The starting design was an antibody Fv modelled against a recombinase family protein from Clostridium gasigenes. VH sat across a target helix and a neighbouring strand, while VL covered the end of another helix and the loop after it.

Target: MIGIYVKANDLVSENEQANFCEKGLKSDEKSKTTIYSDIGNCRIELKNLIENVKAGKIKKVICSELSRFSRRNNEIIELLDIFNENNVRLVINNEDIDYSIMKRVILDINEIKTT

Starting design: VH: EVQLVQSGAEVKKPGASVKVSCKASGYISKYYTIYWVRQAPGQGLEWIGEISFRFRAANFNEKFKSRATLTVDTSTSTAYLELSSLRSEDTAVYYCARITSAGYWGQGTLVTVSS VL: DIQMTQSPSSLSASVGDRVTITCKASQNINKVLAWFQQKPGKAPKGLIRSASSLFSGVPSRFSGSGSGTDFTLTISSLQPEDFATYYCQQNRALPWTFGQGTKVEIK

Computed backbone of the complex, before any changes:
């Protein structure tokens, strides 16, 4: 199963994010895809996505950018660890993510801000 | 609250087709997948297939794939199951269900196939 | 296809009893298992998803456990409204398949 995550403040931006994430789907992947969408300050669908990842249902996650998951870098790192531990392929901005490289980038950004 | 309302009972002869509708009412995410399940009298549950409203993409149990057609009409929020070449073994209650964290099911549609 | 086998096929119990129903998968399904309740003449109702997570509005006397191939549904204190047939279902691999059901009857 494939999960698309969308986090938006309104229905128009929600639809734009969904359309962006769908561009990389093959025709045989569409029937295997669930869109998890949160509007406003809601995180219910992100929690549902994480539950399905931990259950072993989801093998690929697609999102337009990492900031859709959280604004807090420590929470993004925790989520990357969850995806990695469950053998999930992560696609951000239509590019596959290497978990080690991405965690390094996030940690380097935090170090710059604290200096 | 979401409700799934199905079309009424049908009586068919062997070799005919039946088309069951499943209308979603209340708040509706355009990302819903509708699950189709049947239950023969005194028997357990059997998955027929599923269809995505957004992608119009279906998955089928191979047992039904040659005889079943799944469609959606997004303007009316209605999903359809059409089963052709009916046999007496197809006598069952046919259910639609929404695949989400809430687990909503339609009330069922009895299809009776008799000579 | 993944076969789902429930046991027992039926049981008799009294109000207040602890009831345990098992479900076995023919191959590893991780935790991708749901439990459903069905009363006579009614549509099924979701109880548990992802082996152990309650559906919205399900009483806390229902619990689920298991991973891999062996799964358990437990009702800690059986209530009059819990007399029904219970089904497990896997969503790990197509086609999705159900157990044959377990009927819980009043003693």
């Amino acid at each position: 199963m494939i999960g698309i995550y969308v986090k938006a403040n309104d229905l128009v931006s929600e639809n734009e994010q969904a359309n962006f994430c769908e561009k990389g789907l093959k025709s045989d992947e569409k029937s295997k895809t669930t869109i998890y969408s949160d509007i406003g300050n809601c995180r219910i669908e992100l929690k549902n996505l994480i539950e399905n990842v931990k259950a072993g249902k989801i093998k690929k996650v697609i999102c337009s950018e990492l900031s859709r998951f959280s604004r807090r870098n420590n929470e993004i790192i925790e989520l990357l660890d969850i995806f990695n531990e469950n053998n999930v392929r992560l696609v951000i901005n239509n590019e596959d993510i290497d978990y080690s490289i991405m965690k390094r980038v996030i940690l380097d950004i935090n170090e710059i801000k604290t200096t | 609250e979401v409700q799934l309302v199905q079309s009424g009972a049908e009586v068919k002869k062997p070799g005919a087709s039946v088309k069951v509708s499943c209308k979603a009412s209340g708040y509706i995410s355009k990302y819903y997948t509708i699950y189709w399940v049947r239950q023969a009298p005194g028997q357990g549950l059997e998955w027929i297939g599923e269809i995505s409203f957004r992608f119009r993409a279906a998955n089928f149990n191979e047992k039904f794939k040659s005889r079943a057609t799944l469609t959606v009409d997004t303007s009316t929020s209605t999903a359809y199951l059409e089963l052709s070449s009916l046999r007496s073994e197809d006598t069952a209650v046919y259910y639609c269900a929404r695949i989400t964290s809430a687990g909503y099911w339609g009330q069922g549609t009895l299809v009776t196939v008799s000579s | 296809d993944i076969q789902m086998t429930q046991s027992p096929s039926s049981l008799s119990a009294s109000v207040g009893d602890r009831v345990t129903i098992t479900c076995k998968a023919s191959q590893n399904i991780n935790k991708v298992l749901a439990w459903f309740q069905q009363k006579p003449g009614k549509a099924p109702k979701g109880l548990i998803r992802s082996a152990s997570s309650l559906f919205s509005g399900v009483p806390s006397r229902f619990s689920g456990s298991g991973s891999g191939t062996d799964f358990t549904l437990t009702i800690s204190s059986l209530q009059p409204e819990d007399f029904a047939t219970y089904y497990c279902q896997q969503n790990r691999a197509l086609p999705w398949t159900f157990g044959q059901g377990t009927k819980v009857e009043i003693k």

All structures and outcomes here were computed, not measured. Numbering is sequential along each chain. Binder residues are marked VH or VL, and unmarked residues belong to the target. Each variant was built on the template, meaning the best design so far.

## Variant 1

VH F55M changed a ring nestled among Glu22, Leu25, Lys30, Thr33 and Ile35. VL V32T altered a contact with Ala55, Gly56 and Lys57, while VL S50A and S53Y replaced hydrogen-bond partners of Glu51. The template was predicted to remain by far the better binder. No reliable pose emerged, so the cause stayed unclear.

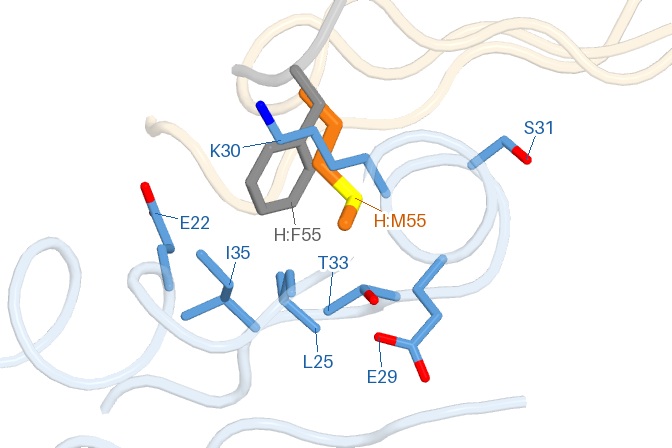
VH F55M overlaid on the template's pose near Leu25 and Ile35, with the old side chain gray, the new one orange and target residues blue. Each close-up shows one of several predicted models, with close polar atoms joined by dashes; some don't hold up in repeat predictions, and the text doesn't count them.

## Variant 2

VL K31R changed a residue bonded backbone to backbone with Ala55, and VL S53E replaced a partner of Glu51. With these substitutions, predicted binding weakened. VL Arg31 kept the Ala55 contacts, but VL Glu53 put a negative charge beside Glu51, making repulsion the likely problem.

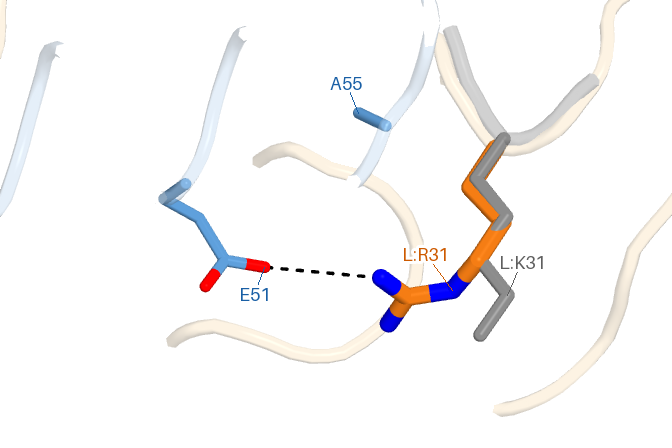
VL K31R, shown with Glu51 and Ala55.

## Variant 3

VH F55Y added a hydroxyl to the ring against Leu25 and Ile35. VL R49N shortened a framework residue that grazed Asn48, Glu51 and Asn52. For this pair, computed binding was far lower. The complex could not be placed reliably, but burying a hydroxyl or losing positive charge near Glu51 might have hurt.

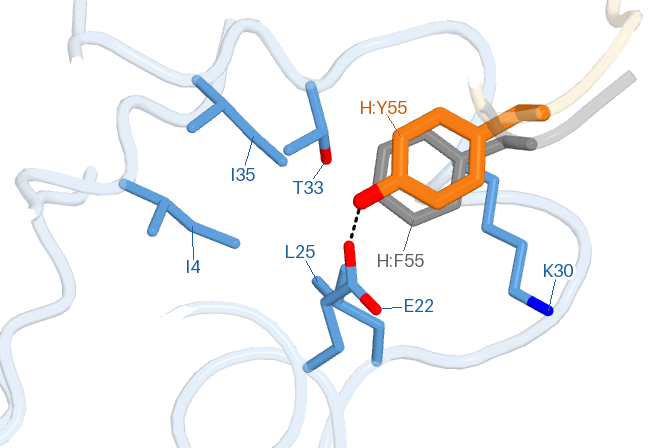
VH F55Y among Glu22, Leu25, Thr33 and Ile35.

## Variant 4

VH Y31F removed the hydroxyl from a ring lying against Glu14, Ala18, Ile35 and Ser37. VH S101G removed a side chain brushing Asn48, and VL S53T enlarged a Glu51 partner. Expected binding stayed about level. VH Phe31 kept the packing and VL Thr53 the hydrogen bond, suggesting that the tyrosine hydroxyl and the lost Asn48 contact mattered little. The template was retained.

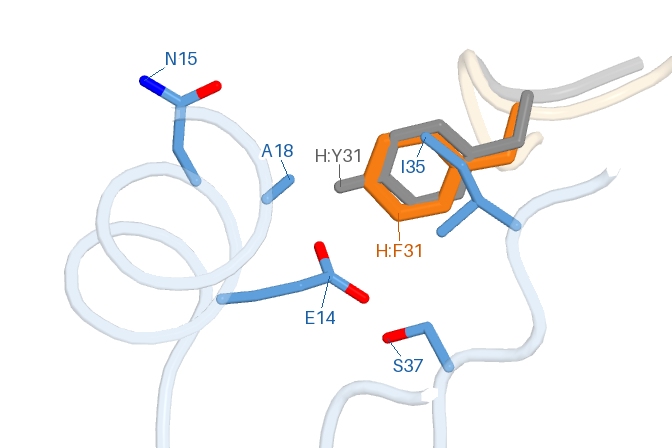
VH Y31F beside Glu14, Ala18, Ile35 and Ser37.

## Variant 5

VH Y31L replaced that same ring, VL S50M and S53G replaced the serines at Glu51, and VL N91S changed a residue skimming Lys57. Upon substitution, the complex was predicted to form less readily. VL Ser91 gained a backbone hydrogen bond to Lys57, but VH Leu31 missed Ser37 and both serine bonds to Glu51 vanished. VL Lys31 also let go of Ala55, which VL Asn30 picked up. The losses probably outweighed the gains.

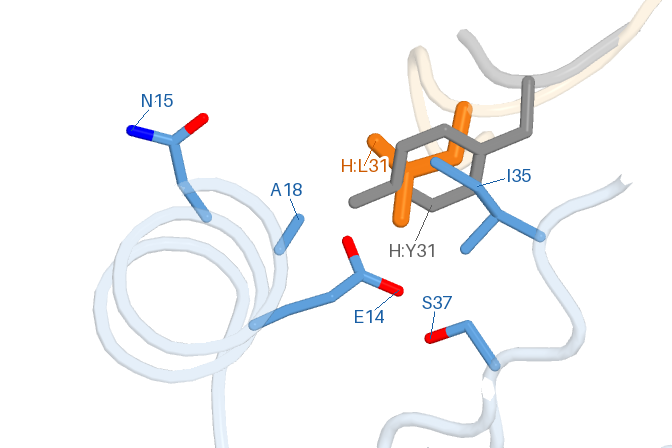
VH Y31L, shown with Glu14, Ala18, Ile35 and Ser37.

## Variant 6

VH K30N shortened a lysine hydrogen-bonded to Asn15, VH Y31H made the ring at Ala18 more polar, and VL S53Y enlarged a Glu51 partner. Predicted affinity was compromised. VH His31 hydrogen-bonded to Glu14 and Ser37 but left Ala18, while VH Asn30 and VL Tyr53 found no lasting partners. The new bonds apparently could not compensate.

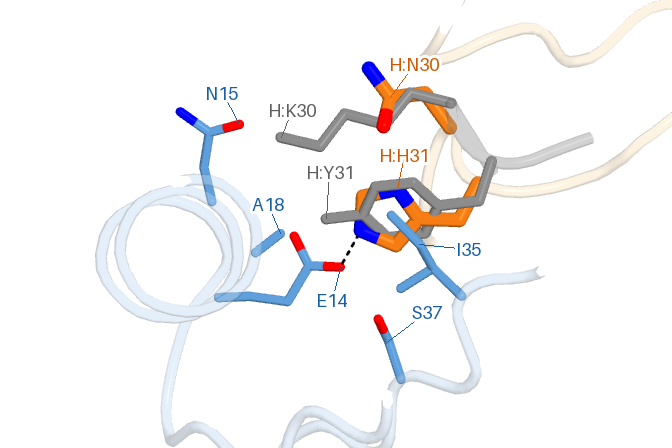
VH Y31H and K30N near Glu14, Asn15 and Ser37.

## Variant 7

VH Y31K replaced the ring over Ala18 and Ile35. VH R54N removed an arginine that hydrogen-bonded to Asn15 and Asn19, paired with Glu22 and touched Ile35. The template was expected to bind far better. No trustworthy pose resulted, though asparagine plausibly lacked the reach and charge for that network.

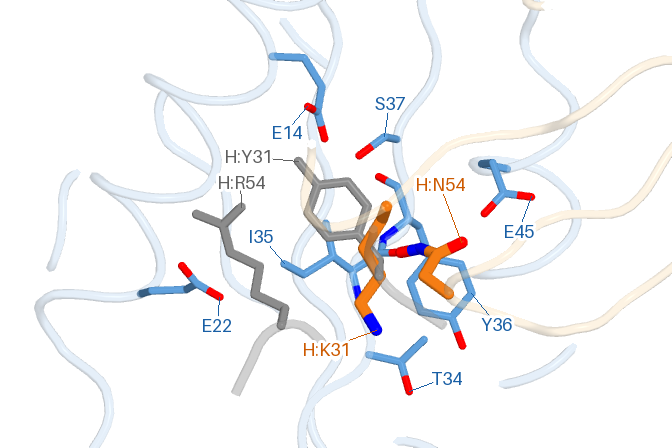
VH Y31K and R54N, shown with Glu14, Glu22, Ile35 and Glu45.

## Variant 8

VH Y31G deleted the ring at Ile35, while VH S101D and VL N91H changed marginal contacts with Asn48 and Lys57, respectively. With these, modelled binding weakened. VL His91 hydrogen-bonded to Lys57, but neither new VH residue engaged the target. Lost aromatic packing was a likely cost.

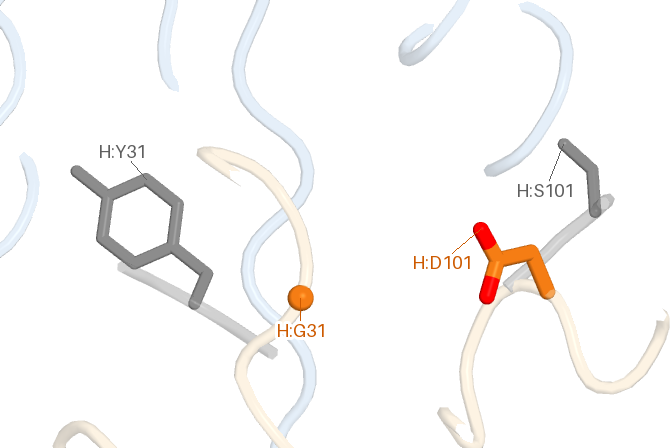
VH Y31G and S101D, with the template overlaid on the new pose and no target residue close enough to draw.

## Variant 9

VH Y31F again trimmed the ring against Ala18 and Ile35, and VL R92Y replaced a positive charge close to Lys59. For this combination, predicted binding was higher, and it became the template. VH Phe31 preserved the packing, while VL Tyr92 only brushed Gly56. Since VH Y31F had been part of a neutral variant, relief of repulsion was the likelier explanation, though it was not tested alone.

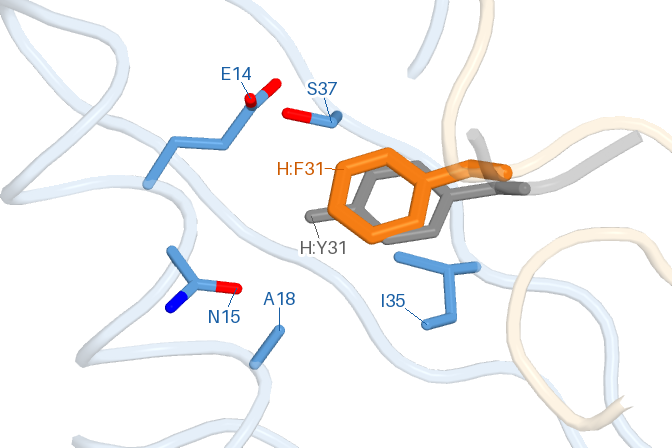
VH Y31F near Glu14, Asn15, Ala18 and Ile35.

## Variant 10

VH F31M swapped the ring at Ile35 for a flexible chain, VL V32E charged a contact with Ala55 and Lys57, and VL S53R replaced a Glu51 partner. Computed binding went down sharply. Without a dependable pose, the contacts offered no explanation.

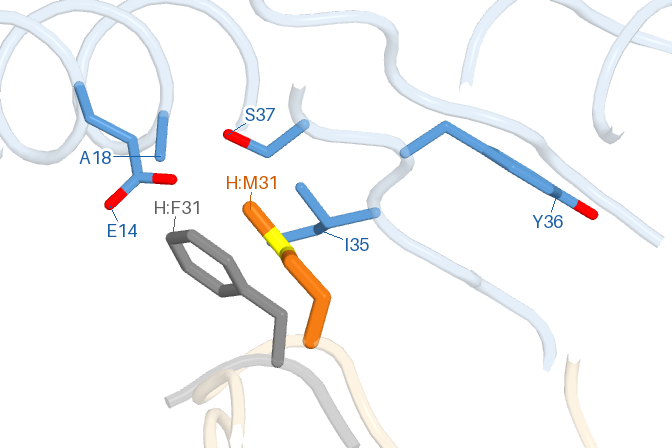
VH F31M overlaid on the template's pose beside Ala18, Ile35 and Ser37.

## Variant 11

VH R54L removed the Glu22 salt bridge partner, and VH F55Y altered the ring at Leu25. VL V32I added bulk at Ala55 and Lys57, and VL R49Q replaced an arginine now bonded to Asn48 and Glu51. Upon these changes, the complex was predicted to form far less readily. Its geometry was uncertain, but losing both arginines may have been costly.

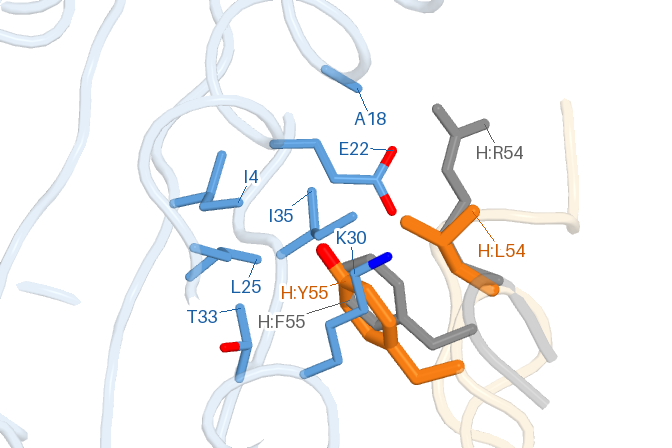
VH F55Y and R54L, shown with Glu22, Leu25 and Ile35.

## Variant 12

VH F55L shrank the side chain at Leu25 and Ile35. VL N30E replaced a hydrogen bond to the Gly56 backbone, and VL Y92L changed a light Gly56 contact. Predicted affinity was essentially unaltered, and the template stayed. VH Leu55 kept Ile35 but lost Leu25 and Lys30. New salt bridges, VL Glu30 to Lys59 and VH Lys30 to Glu14, may have compensated.

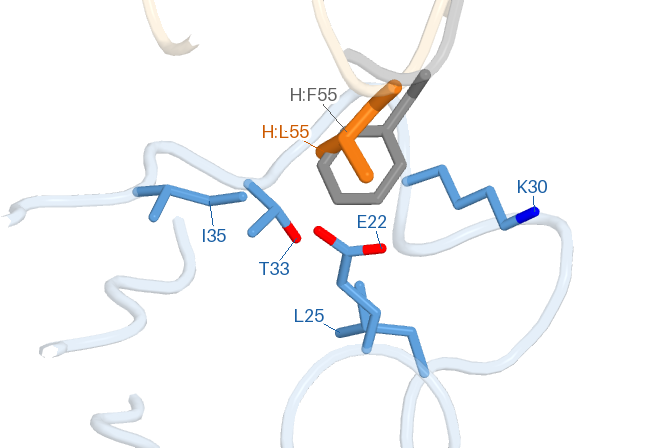
VH F55L, shown with Glu22, Leu25, Thr33 and Ile35.

## Variant 13

VH S29F and Y32K changed residues with no stable target contact. They came with VH S101G, near Asn48, and VL K31R, against Ala55. This variant was predicted to outperform the template and replaced it. VH Lys32 hydrogen-bonded to the Ile35 backbone and formed a salt bridge with Glu45, while VH Lys30 paired with Glu14. These additions plausibly helped, as VH Phe29 and Gly101 stayed clear of the target and VL Arg31 kept the existing contacts.

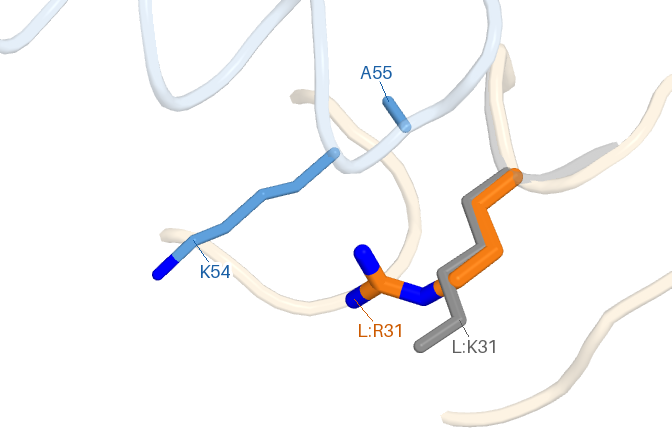
VL K31R beside Lys54 and Ala55.

## Variant 14

VH Y27F changed a contact with Leu11, VH R54L and F55Q replaced the residues around Glu22, and VL S50N altered a Glu51 partner. With this set, predicted binding weakened greatly. No convincing pose emerged. Putting a hydrocarbon at a polar site and an amide at a largely hydrophobic one probably suited neither.

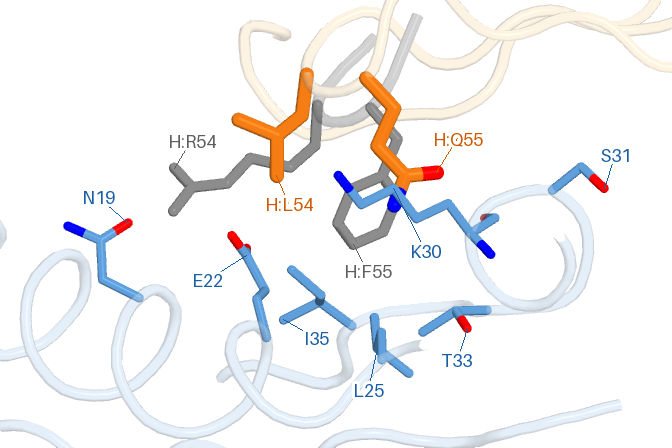
VH F55Q and R54L overlaid on the template's pose near Asn19, Glu22, Leu25 and Ile35.

## Variant 15

VH Y27N replaced the ring at Leu11, VH T33E lengthened an unengaged residue, and VL N91D charged a side chain now hydrogen-bonded to Lys57. For these substitutions, computed binding was higher, and they were carried forward. VH Asn27 left Leu11, but VH Glu33 hydrogen-bonded to Thr34 and VL Asp91 formed a salt bridge with Lys57. VH Phe31 also gained a backbone bond to Ile35. A firmer grip on the strand and better charge pairing may both have contributed.

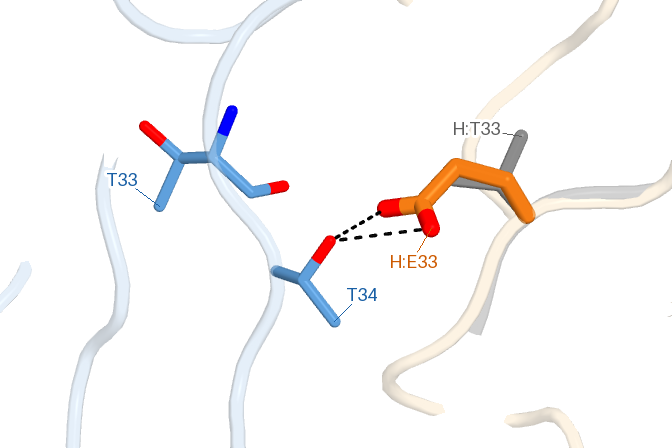
VH T33E beside the target's Thr33 and Thr34.

## Variant 16

VH F31Y restored the hydroxyl near Ile35, and VH E33T shortened the Thr34 partner. VL N30Y and R31G replaced residues bonded to the backbones of Gly56 and Lys54, respectively. Expected binding went down steeply. All those hydrogen bonds disappeared, including the ones to Thr34 and Ile35, as did that between VL Ser50 and Glu51. The damage was probably cumulative.

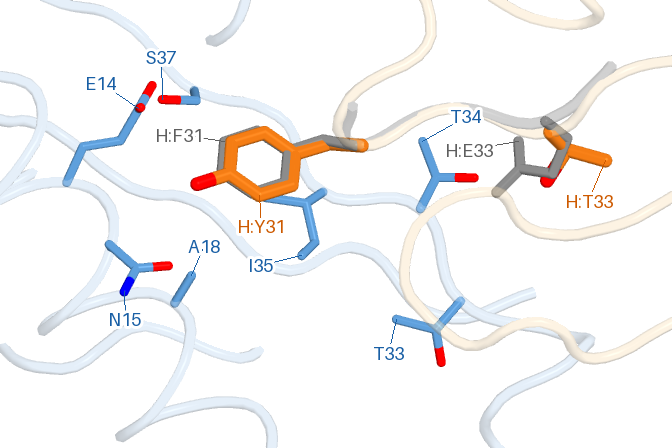
VH F31Y and E33T, shown with Ala18, Thr34 and Ile35.

## Variant 17

VH E33D and VL R31K kept the charges of the residues bonded to Thr34 and the Lys54 backbone. Upon these swaps, the complex was predicted to form less readily. VH Asp33 merely grazed the target's Thr33, and VL Lys31 held Ala55 but lost Lys54. Reach and geometry seemed to matter beyond charge.

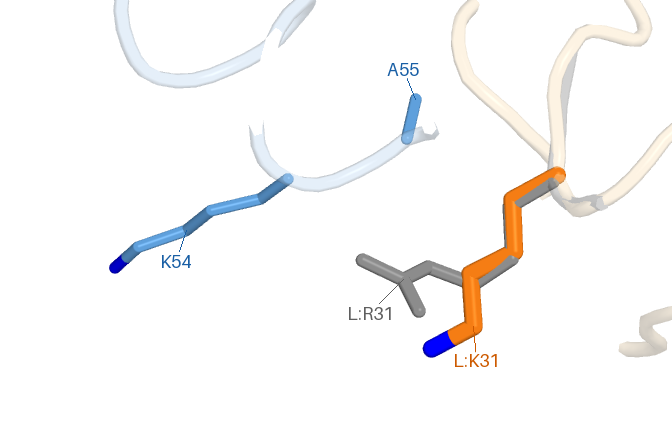
VL R31K beside Lys54 and Ala55.

## What the predictions favored

Variant 15 was the best design, with a confidently modelled interface and far better predicted binding than the start. It carried VH Y27N, S29F, Y31F, Y32K, T33E and S101G, plus VL K31R, N91D and R92Y.

Final design: VH: EVQLVQSGAEVKKPGASVKVSCKASGNIFKFKEIYWVRQAPGQGLEWIGEISFRFRAANFNEKFKSRATLTVDTSTSTAYLELSSLRSEDTAVYYCARITGAGYWGQGTLVTVSS VL: DIQMTQSPSSLSASVGDRVTITCKASQNINRVLAWFQQKPGKAPKGLIRSASSLFSGVPSRFSGSGSGTDFTLTISSLQPEDFATYYCQQDYALPWTFGQGTKVEIK

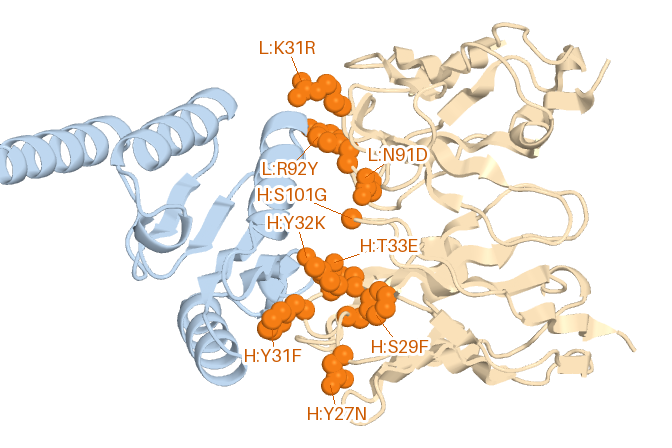
The final complex, with the target pale blue, the binder pale orange and side chains that differ from the start as orange spheres.

Substitutions always came in groups, so individual preferences remained inferences. In VH, the predictions favored Phe31 and Phe55 packing around Ile35, Arg54 reaching Asn15, Asn19 and Glu22, and a full-length Glu33 reaching Thr34. VH Lys30 and Lys32 supplied positive charge for Glu14 and Glu45. Leucine at VH 55 was tolerated alongside new salt bridges.

The favored VL surface set VL Arg49 and small hydroxyl residues at VL 50 and 53 around Glu51. VL Asn30 and Arg31 bonded to the target backbone, compact VL Val32 lay against Ala55, and VL Asp91 paired with Lys57.

The predictions argued against like charges beside Glu51 or Lys59, nonaromatic residues or histidine at VH 31, polar groups at VH 55, losing VH Arg54, and shortening the side chains that reached Thr34 and Lys54.